The target was the Na+-translocating membrane potential-generating system MpsC domain-containing protein from Planctopirus.

Target sequence: MPPKTKSMEQQVKDVITRFQLEMSGHAPTKVTVTLDQATLIVTLIDALSPVEVTLSQTETGAAQVQEYHNRLFMCSLPALREELQRVTGVAIQDAAVEFETDNGVVTHTFVNGTVIQLFRLASGIPASKWTGEISSS

Starting minibinder: RRRRRRRRRRVKRELISFIESYLNLLLSLIDRRSSENGNSEKAKKTKEKLEKAVDEFLEVIDDSDGDVKDLYKKNSKVLKELDDIALEFLEN

Folding the sequences together gives this model.
């Protein structure tokens, strides 16, 4: 019998993966999420298309690809905030002093195709809700 | 209502700017590989396909009455198309 529900962690992975594919046209091969207190840490592996990896072989191309992906992330952020709040029940902060940002997030794109995203949540999430077990029955 | 319309208009402008920047990156890549490989006719046709795809996107997104989600979907669709066109040139 298949699992009845996905964990909150898996639902967050699915949201991030869907937004990355919708915005860039290229799905990452792996999305890892970690929740440390109120900080959501997301790592996307192979988030650049083969064309973008090729463009990144020069210093100028790398800078342009990195800026492009950062801009795409920021354009998607209002919708992403809404969906992450729907899944977790917790808002992303409007600003985060810890990140020195006025939107509560940080993103960075590496030339090897790894993307890091940080989200400062309004509150932490209990581990039992985050990892939720499927084996109750 | 006016906030929603202003946000949509800002997102549209930002997406257009991103697509135009991405096109310029692809055109430069095609030119560099064409110079290295001596395939100028194929490169010319590929660049024309890329430019045409962006022109069509600009017309579609300019006329769009959809919400911000629709703008993101249109942007993703053209990005996929641009990548496919460029990849075909790079693999052949």
């Amino acid at each position: 019998m298949p699992p009845k529900t996905k964990s909150m962690e898996q639902q967050v992975k699915d949201v991030i993966t869907r937004f990355q594919l919708e915005m860039s046209g290229h799905a990452p091969t792996k999305v890892t999420v970690t929740l440390d207190q109120a900080t959501l840490i997301v790592t996307l592996i192979d988030a650049l298309s083969p064309v973008e990896v090729t463009l990144s072989q020069t210093e100028t191309g790398a800078a342009q690809v990195q800026e492009y992906h950062n801009r795409l992330f920021m354009c998607s952020l209002p919708a992403l905030r809404e969906e992450l709040q729907r899944v977790t029940g917790v808002a992303i902060q409007d600003a985060a002093v810890e990140f020195e940002t006025d939107n509560g997030v940080v993103t960075h794109t590496f030339v090897n195709g790894t993307v890091i995203q940080l989200f400062r949540l309004a509150s932490g999430i209990p581990a039992s809700k985050w990892t939720g077990e499927i084996s109750s029955s | 209502r006016r906030r929603r319309r202003r946000r949509r208009r800002r997102v549209k402008r930002e997406l257009i700017s991103f697509i135009e920047s991405y096109l310029n990156l692809l055109l430069s890549l095609i030119d560099r590989r064409s110079s290295e490989n001596g395939n100028s006719e194929k490169a010319k046709k590929t660049k024309e396909k890329l430019e045409k795809a962006v022109d069509e996107f600009l017309e579609v997104i300019d006329d769009s009455d959809g919400d911000v989600k629709d703008l993101y979907k249109k942007n993703s669709k053209v990005l996929k198309e641009l990548d496919d066109i460029a990849l075909e040139f790079l693999e052949n």

All structures and binding changes were predicted by computer, not measured in the lab.

## Mutant 1

The prediction for L to D at binder position 79, with D to F at position 83, was that binding went down. L79 had packed against target S24, and D83 had hydrogen-bonded to target S49. The mutant could not be placed reliably, and neither substitution could be blamed alone. The starting design remained the parent sequence.

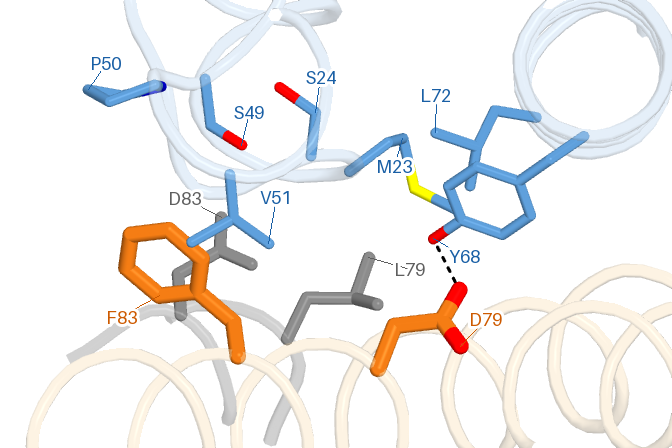
L to D at position 79 and D to F at position 83 near target S24 and S49, with old side chains gray, new ones orange and target residues blue. Here and below, any dashes link polar atoms that lie close in one sampled model; the text goes by what most predictions agree on, which may be fewer bonds.

## Mutant 2

With L to K at position 15, the predicted interface was worse than that of the parent sequence. L15 had rested on target C75, and the mutant found no dependable binding position. A charge probably suited this nonpolar contact poorly, and leucine stayed.

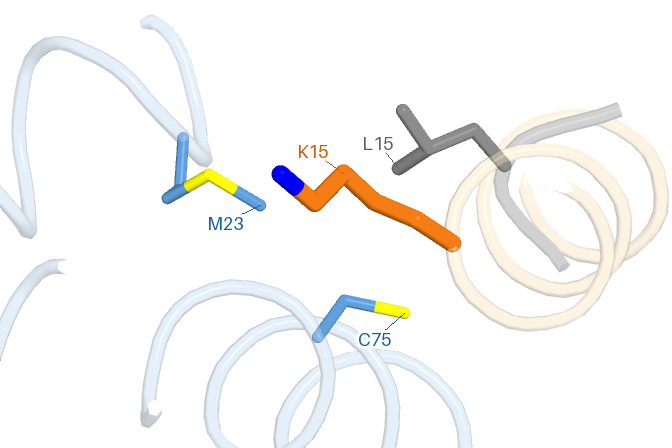
L to K at position 15, overlaid on the earlier pose, with target M23 and C75.

## Mutant 3

When the binder took A to L at position 86 and L to Y at position 87, its complex was expected to form less readily. Both original residues had touched target V51. Larger side chains may have crowded it, but the mutant's placement was too uncertain to tell. Neither was kept.

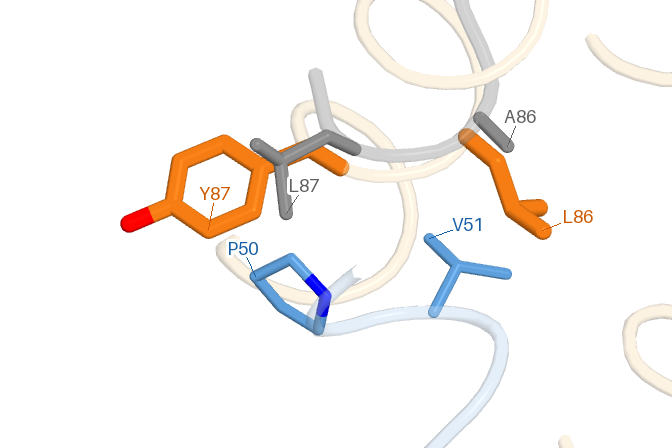
A to L at position 86 and L to Y at position 87, with target P50 and V51.

## Mutant 4

After E to R at position 20 and S to D at position 21, the binder was predicted to bind tighter. Neither position had made a steady contact, and R20 still made none. D21 grazed target R71, suggesting charge attraction, though its effect was not isolated. Both substitutions entered the parent sequence.

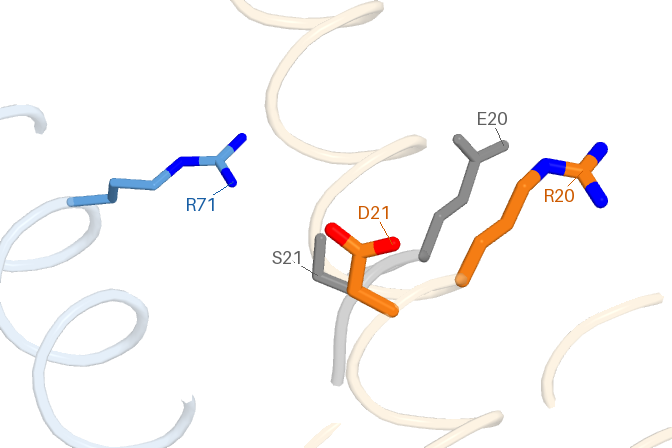
E to R at position 20 and S to D at position 21, with target R71.

## Mutant 5

For F to I at position 18, modelled binding was far better, and the substitution was kept. F18 had lain against target E67, Y68, R71 and L72, and isoleucine retained all but E67. Target C75 gained packing from binder L15 and lost it from binder Y72. The smaller, branched side chain may have let the first helix seat more comfortably.

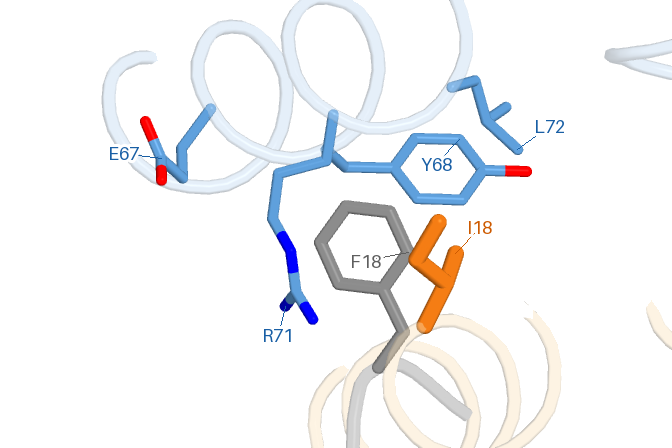
F to I at position 18, with target E67, Y68, R71 and L72.

## Mutant 6

E to L at position 14 drew a prediction of worse binding. Both side chains packed against target C75, but only glutamate formed a salt bridge with target R71. Losing that charge pair was the likely cost, and E14 stayed.

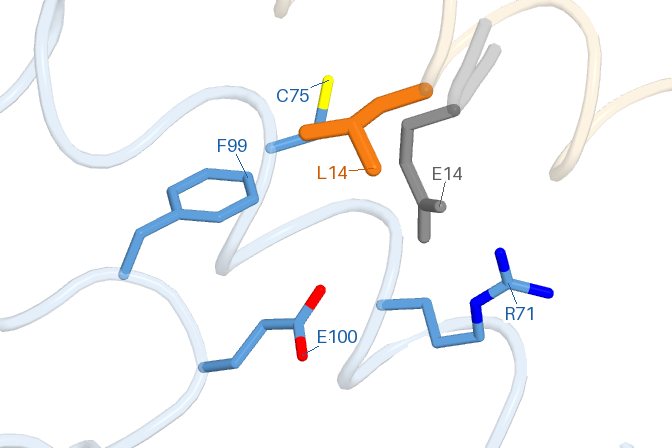
E to L at position 14, with target R71 and C75.

## Mutant 7

The computed call for L to Q at position 15 was that binding fell sharply. Leucine's contact with target C75 gave way to a complex with no reliable arrangement. Since neutral glutamine and charged lysine both fared badly, the position appeared to need a hydrophobic side chain. L15 was retained.

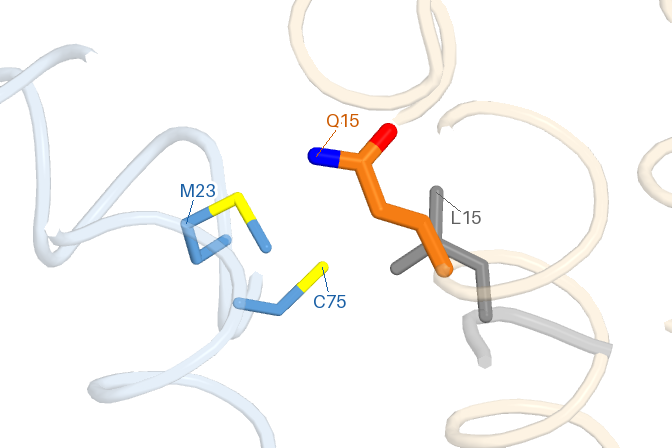
L to Q at position 15, with target M23 and C75.

## Mutant 8

With R to M at position 33, the predicted interface was about equal to that of the parent sequence. Arginine had only brushed target T54 and Q57, and methionine made no lasting contact, suggesting a peripheral position. Binder L79 picked up target L72, but the substitution was not adopted.

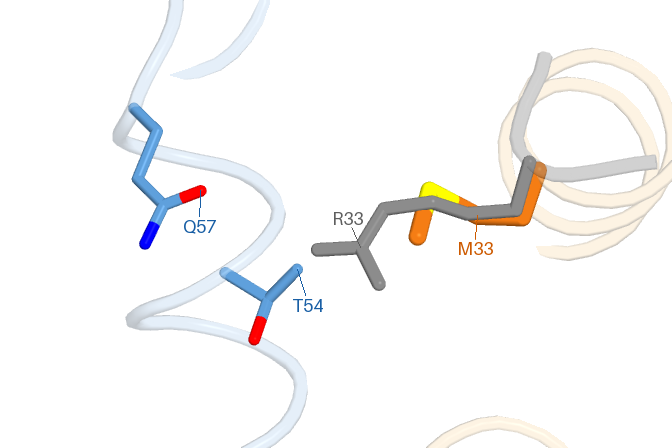
R to M at position 33, with target T54 and Q57.

## Mutant 9

Given D to P at position 21, the complex was expected to form less readily. Aspartate's salt bridge with target R71 dwindled to a faint touch. Proline also lacks the backbone hydrogen-bond donor a helix uses, which may have added to the cost. D21 stayed.

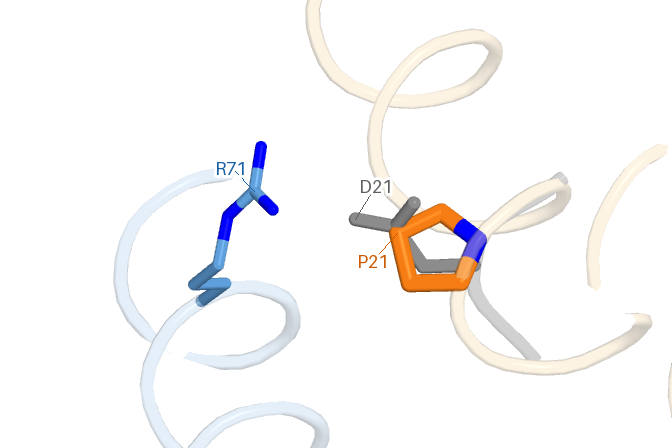
D to P at position 21, with target R71.

## Mutant 10

After R to Y at position 7 and D to E at position 21, the binder was predicted to bind much as before. Position 7 traded a salt bridge with target E82 for packing against target P78. E21 preserved the bridge to target R71, hinting that charge mattered more than length there. The parent sequence was unchanged.

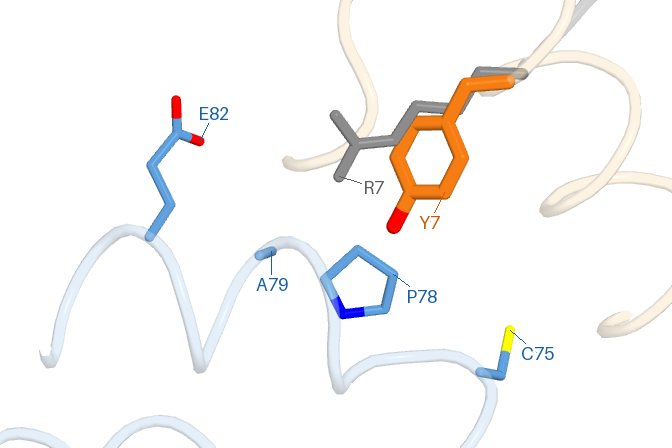
R to Y at position 7, with target P78 and E82.

## Mutant 11

For E to V at position 14 with Y to E at position 22, modelled binding was far worse. E14 had engaged target R71 and C75, while Y22 had leaned on target E52 and Y68. No trustworthy pose emerged. The missing salt bridge, lost aromatic packing or repulsion from target E52 could each have contributed, and both substitutions were dropped.

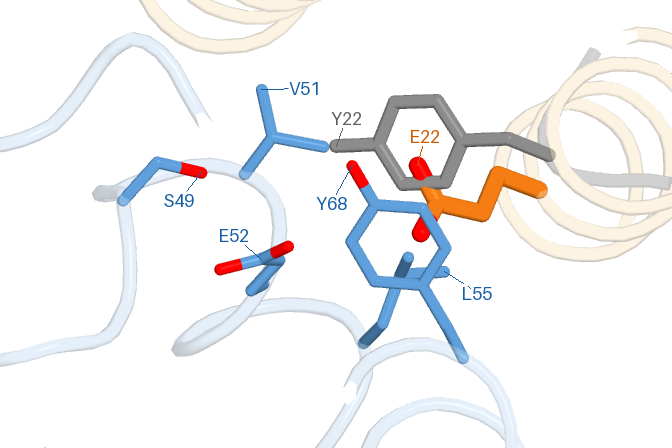
Y to E at position 22, with target E52 and Y68.

## Mutant 12

R to E at position 7 with D to N at position 83 drew a prediction of better binding. D83 had hydrogen-bonded to target S49 and touched target V51, but sat near the like-charged target E52. Neutral N83 only skimmed these and target S24, perhaps relieving repulsion. Position 7 lost its bridge to target E82 and grazed target P78.

Elsewhere, binder R10 gained a hydrogen bond to the backbone of target C75, and binder E14 lost its bridge to target R71. Both substitutions were carried forward, their separate contributions unknown.

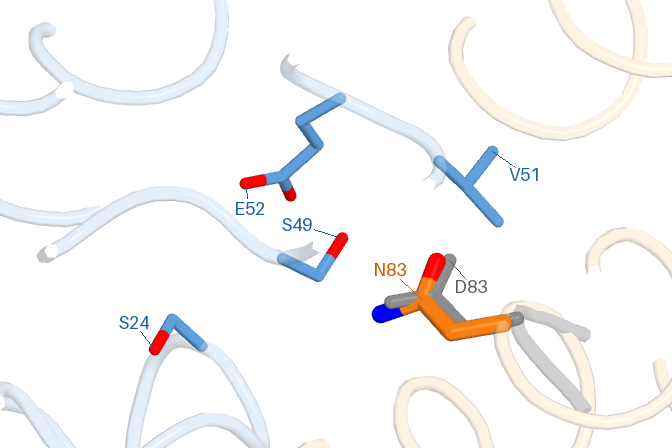
D to N at position 83, with target S24, S49, V51 and E52.

## Mutant 13

The computed call for L to F at position 25 was that binding went up. Leucine had reached only target Q64, whereas the ring also covered target T60 and G61, plausibly using the room that glycine leaves. The binder shifted, gaining contacts such as its Y72 with target C75 and losing others, including its L15 with that same residue. F25 joined the parent sequence.

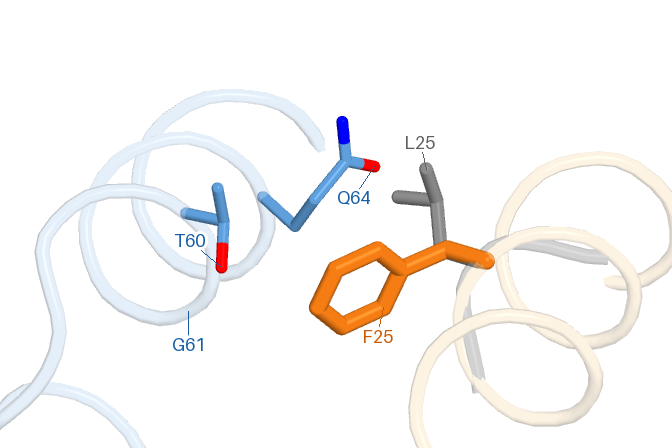
L to F at position 25, with the old binder overlaid on the new pose beside target T60, G61 and Q64.

## Mutant 14

With S to K at position 76, the predicted interface was far worse than that of the parent sequence. Serine had nestled against target S24, while lysine lay across target L21, E22 and G25. Binder Y22, F25 and K69 each lost a contact, suggesting that the long side chain disturbed the wider fit. Serine stayed.

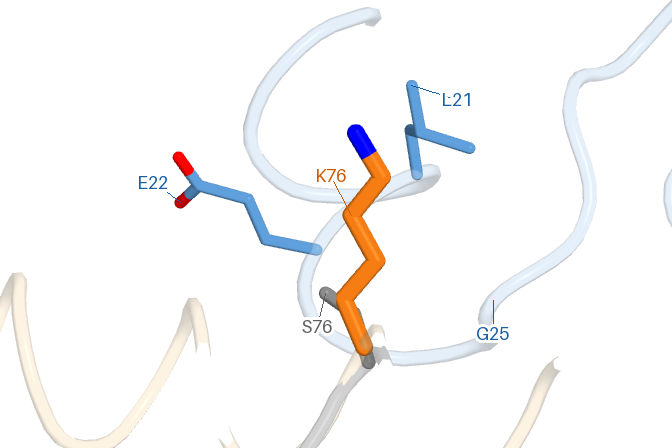
S to K at position 76, with the old binder overlaid on the new pose beside target L21, E22 and G25.

## Mutant 15

When the binder took F to R at position 25, its complex was expected to form far less readily. Arginine still touched target Q64 and hydrogen-bonded to its backbone, but left target T60 and G61 as the pose shifted. The new bond apparently could not replace the ring's packing, and F25 remained.

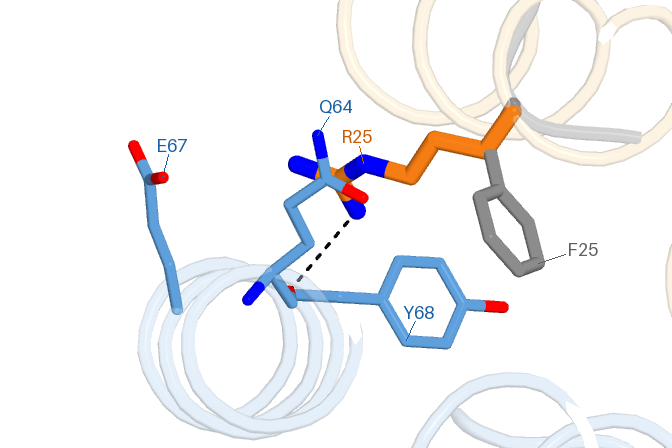
F to R at position 25, with the old binder overlaid on the new pose beside target Q64, E67 and Y68.

## Mutant 16

After L to A at position 79, the binder was predicted to bind more loosely. Leucine had pressed against target Y68, which alanine scarcely reached, and binder N83 lost its hydrogen bond to that tyrosine. Hydrophobic bulk seemed useful here, and L79 was kept.

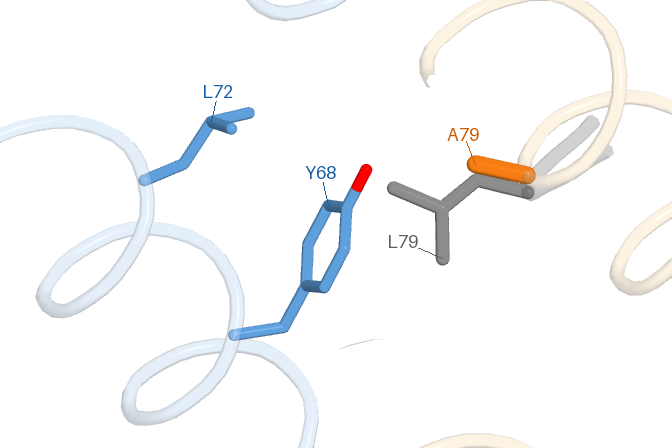
L to A at position 79, with target Y68 and L72.

## Mutant 17

For Y to F at position 72 with L to Q at position 87, modelled binding was far worse. F72 kept the packing against target M23, C75 and S76 but, lacking a hydroxyl, lost the hydrogen bonds to the backbone of the latter two. Position 87 moved from target V51 and T54 to target P50, and the pose shifted. Either substitution could have been responsible, and neither was kept.

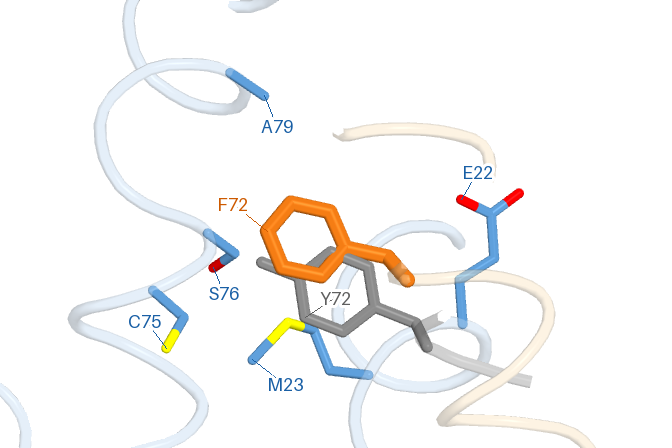
Y to F at position 72, with target M23, C75 and S76.

## Mutant 18

R to E at position 10 drew a prediction of worse binding. Arginine had hydrogen-bonded to the backbone of target C75 and rested on target P78. Glutamate, unable to donate that bond, made no steady contact. The shifted pose also put binder E7 near target E82, possibly adding repulsion. R10 stayed.

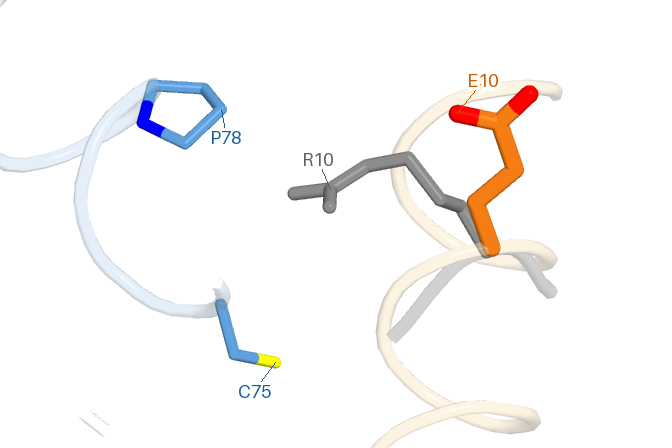
R to E at position 10, with target C75 and P78.

## Mutant 19

The computed call for L to F at position 90 was that binding fell sharply, and leucine was retained. Both side chains only brushed target L55. Packing against target C75 passed from binder Y72 to binder L15, but the contacts did not explain so large a loss.

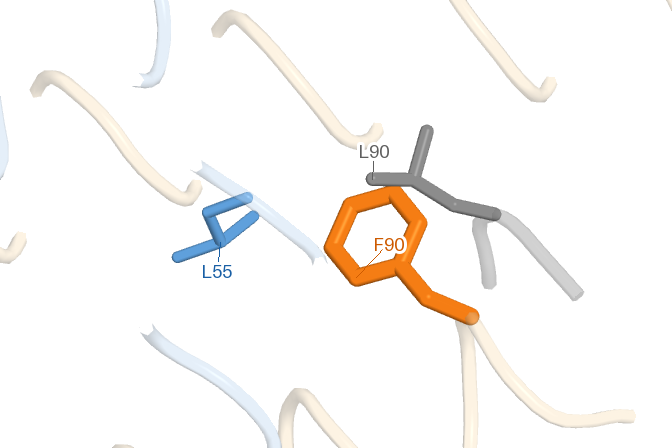
L to F at position 90, with target L55.

## The resulting design

The best design carried R to E at position 7, F to I at position 18, E to R at position 20, S to D at position 21, L to F at position 25 and D to N at position 83. It was predicted to bind far better than the start, with a confidently modelled interface.

Final sequence: RRRRRRERRRVKRELISIIRDYLNFLLSLIDRRSSENGNSEKAKKTKEKLEKAVDEFLEVIDDSDGDVKDLYKKNSKVLKELNDIALEFLEN

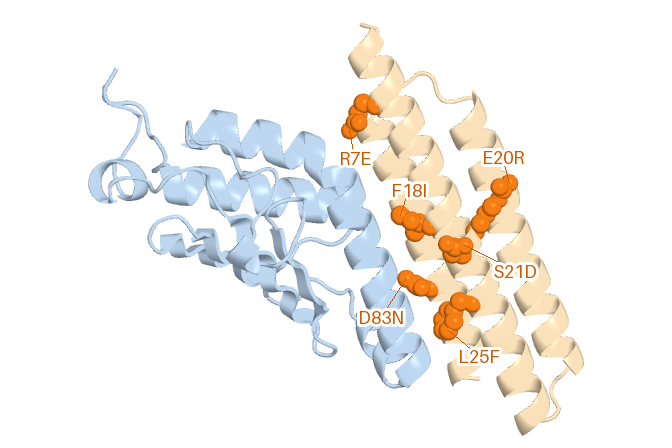
The whole final complex, with the target pale blue, the binder pale orange and side chains that differ from the start as orange spheres.

## What the target wanted

On the binder's first helix, the predictions favored compact, hydrophobic I18 against target R71 and L72, and aromatic F25 over target T60, G61 and Q64. They also favored an acid at position 21 facing target R71, R10 bonding to the backbone of target C75, and keeping E14, L15 and probably Y22.

On the third helix, they favored a small residue at position 76 beside target S24, and leucine at position 79 against target Y68. Paired substitutions gave more tentative support to hydrogen-bonding Y72, neutral N83 and nonpolar L87.

The predictions argued against polar residues at position 15, proline at 21, long basic side chains at 25 or 76, an acid at 10, alanine at 79 and phenylalanine at 90.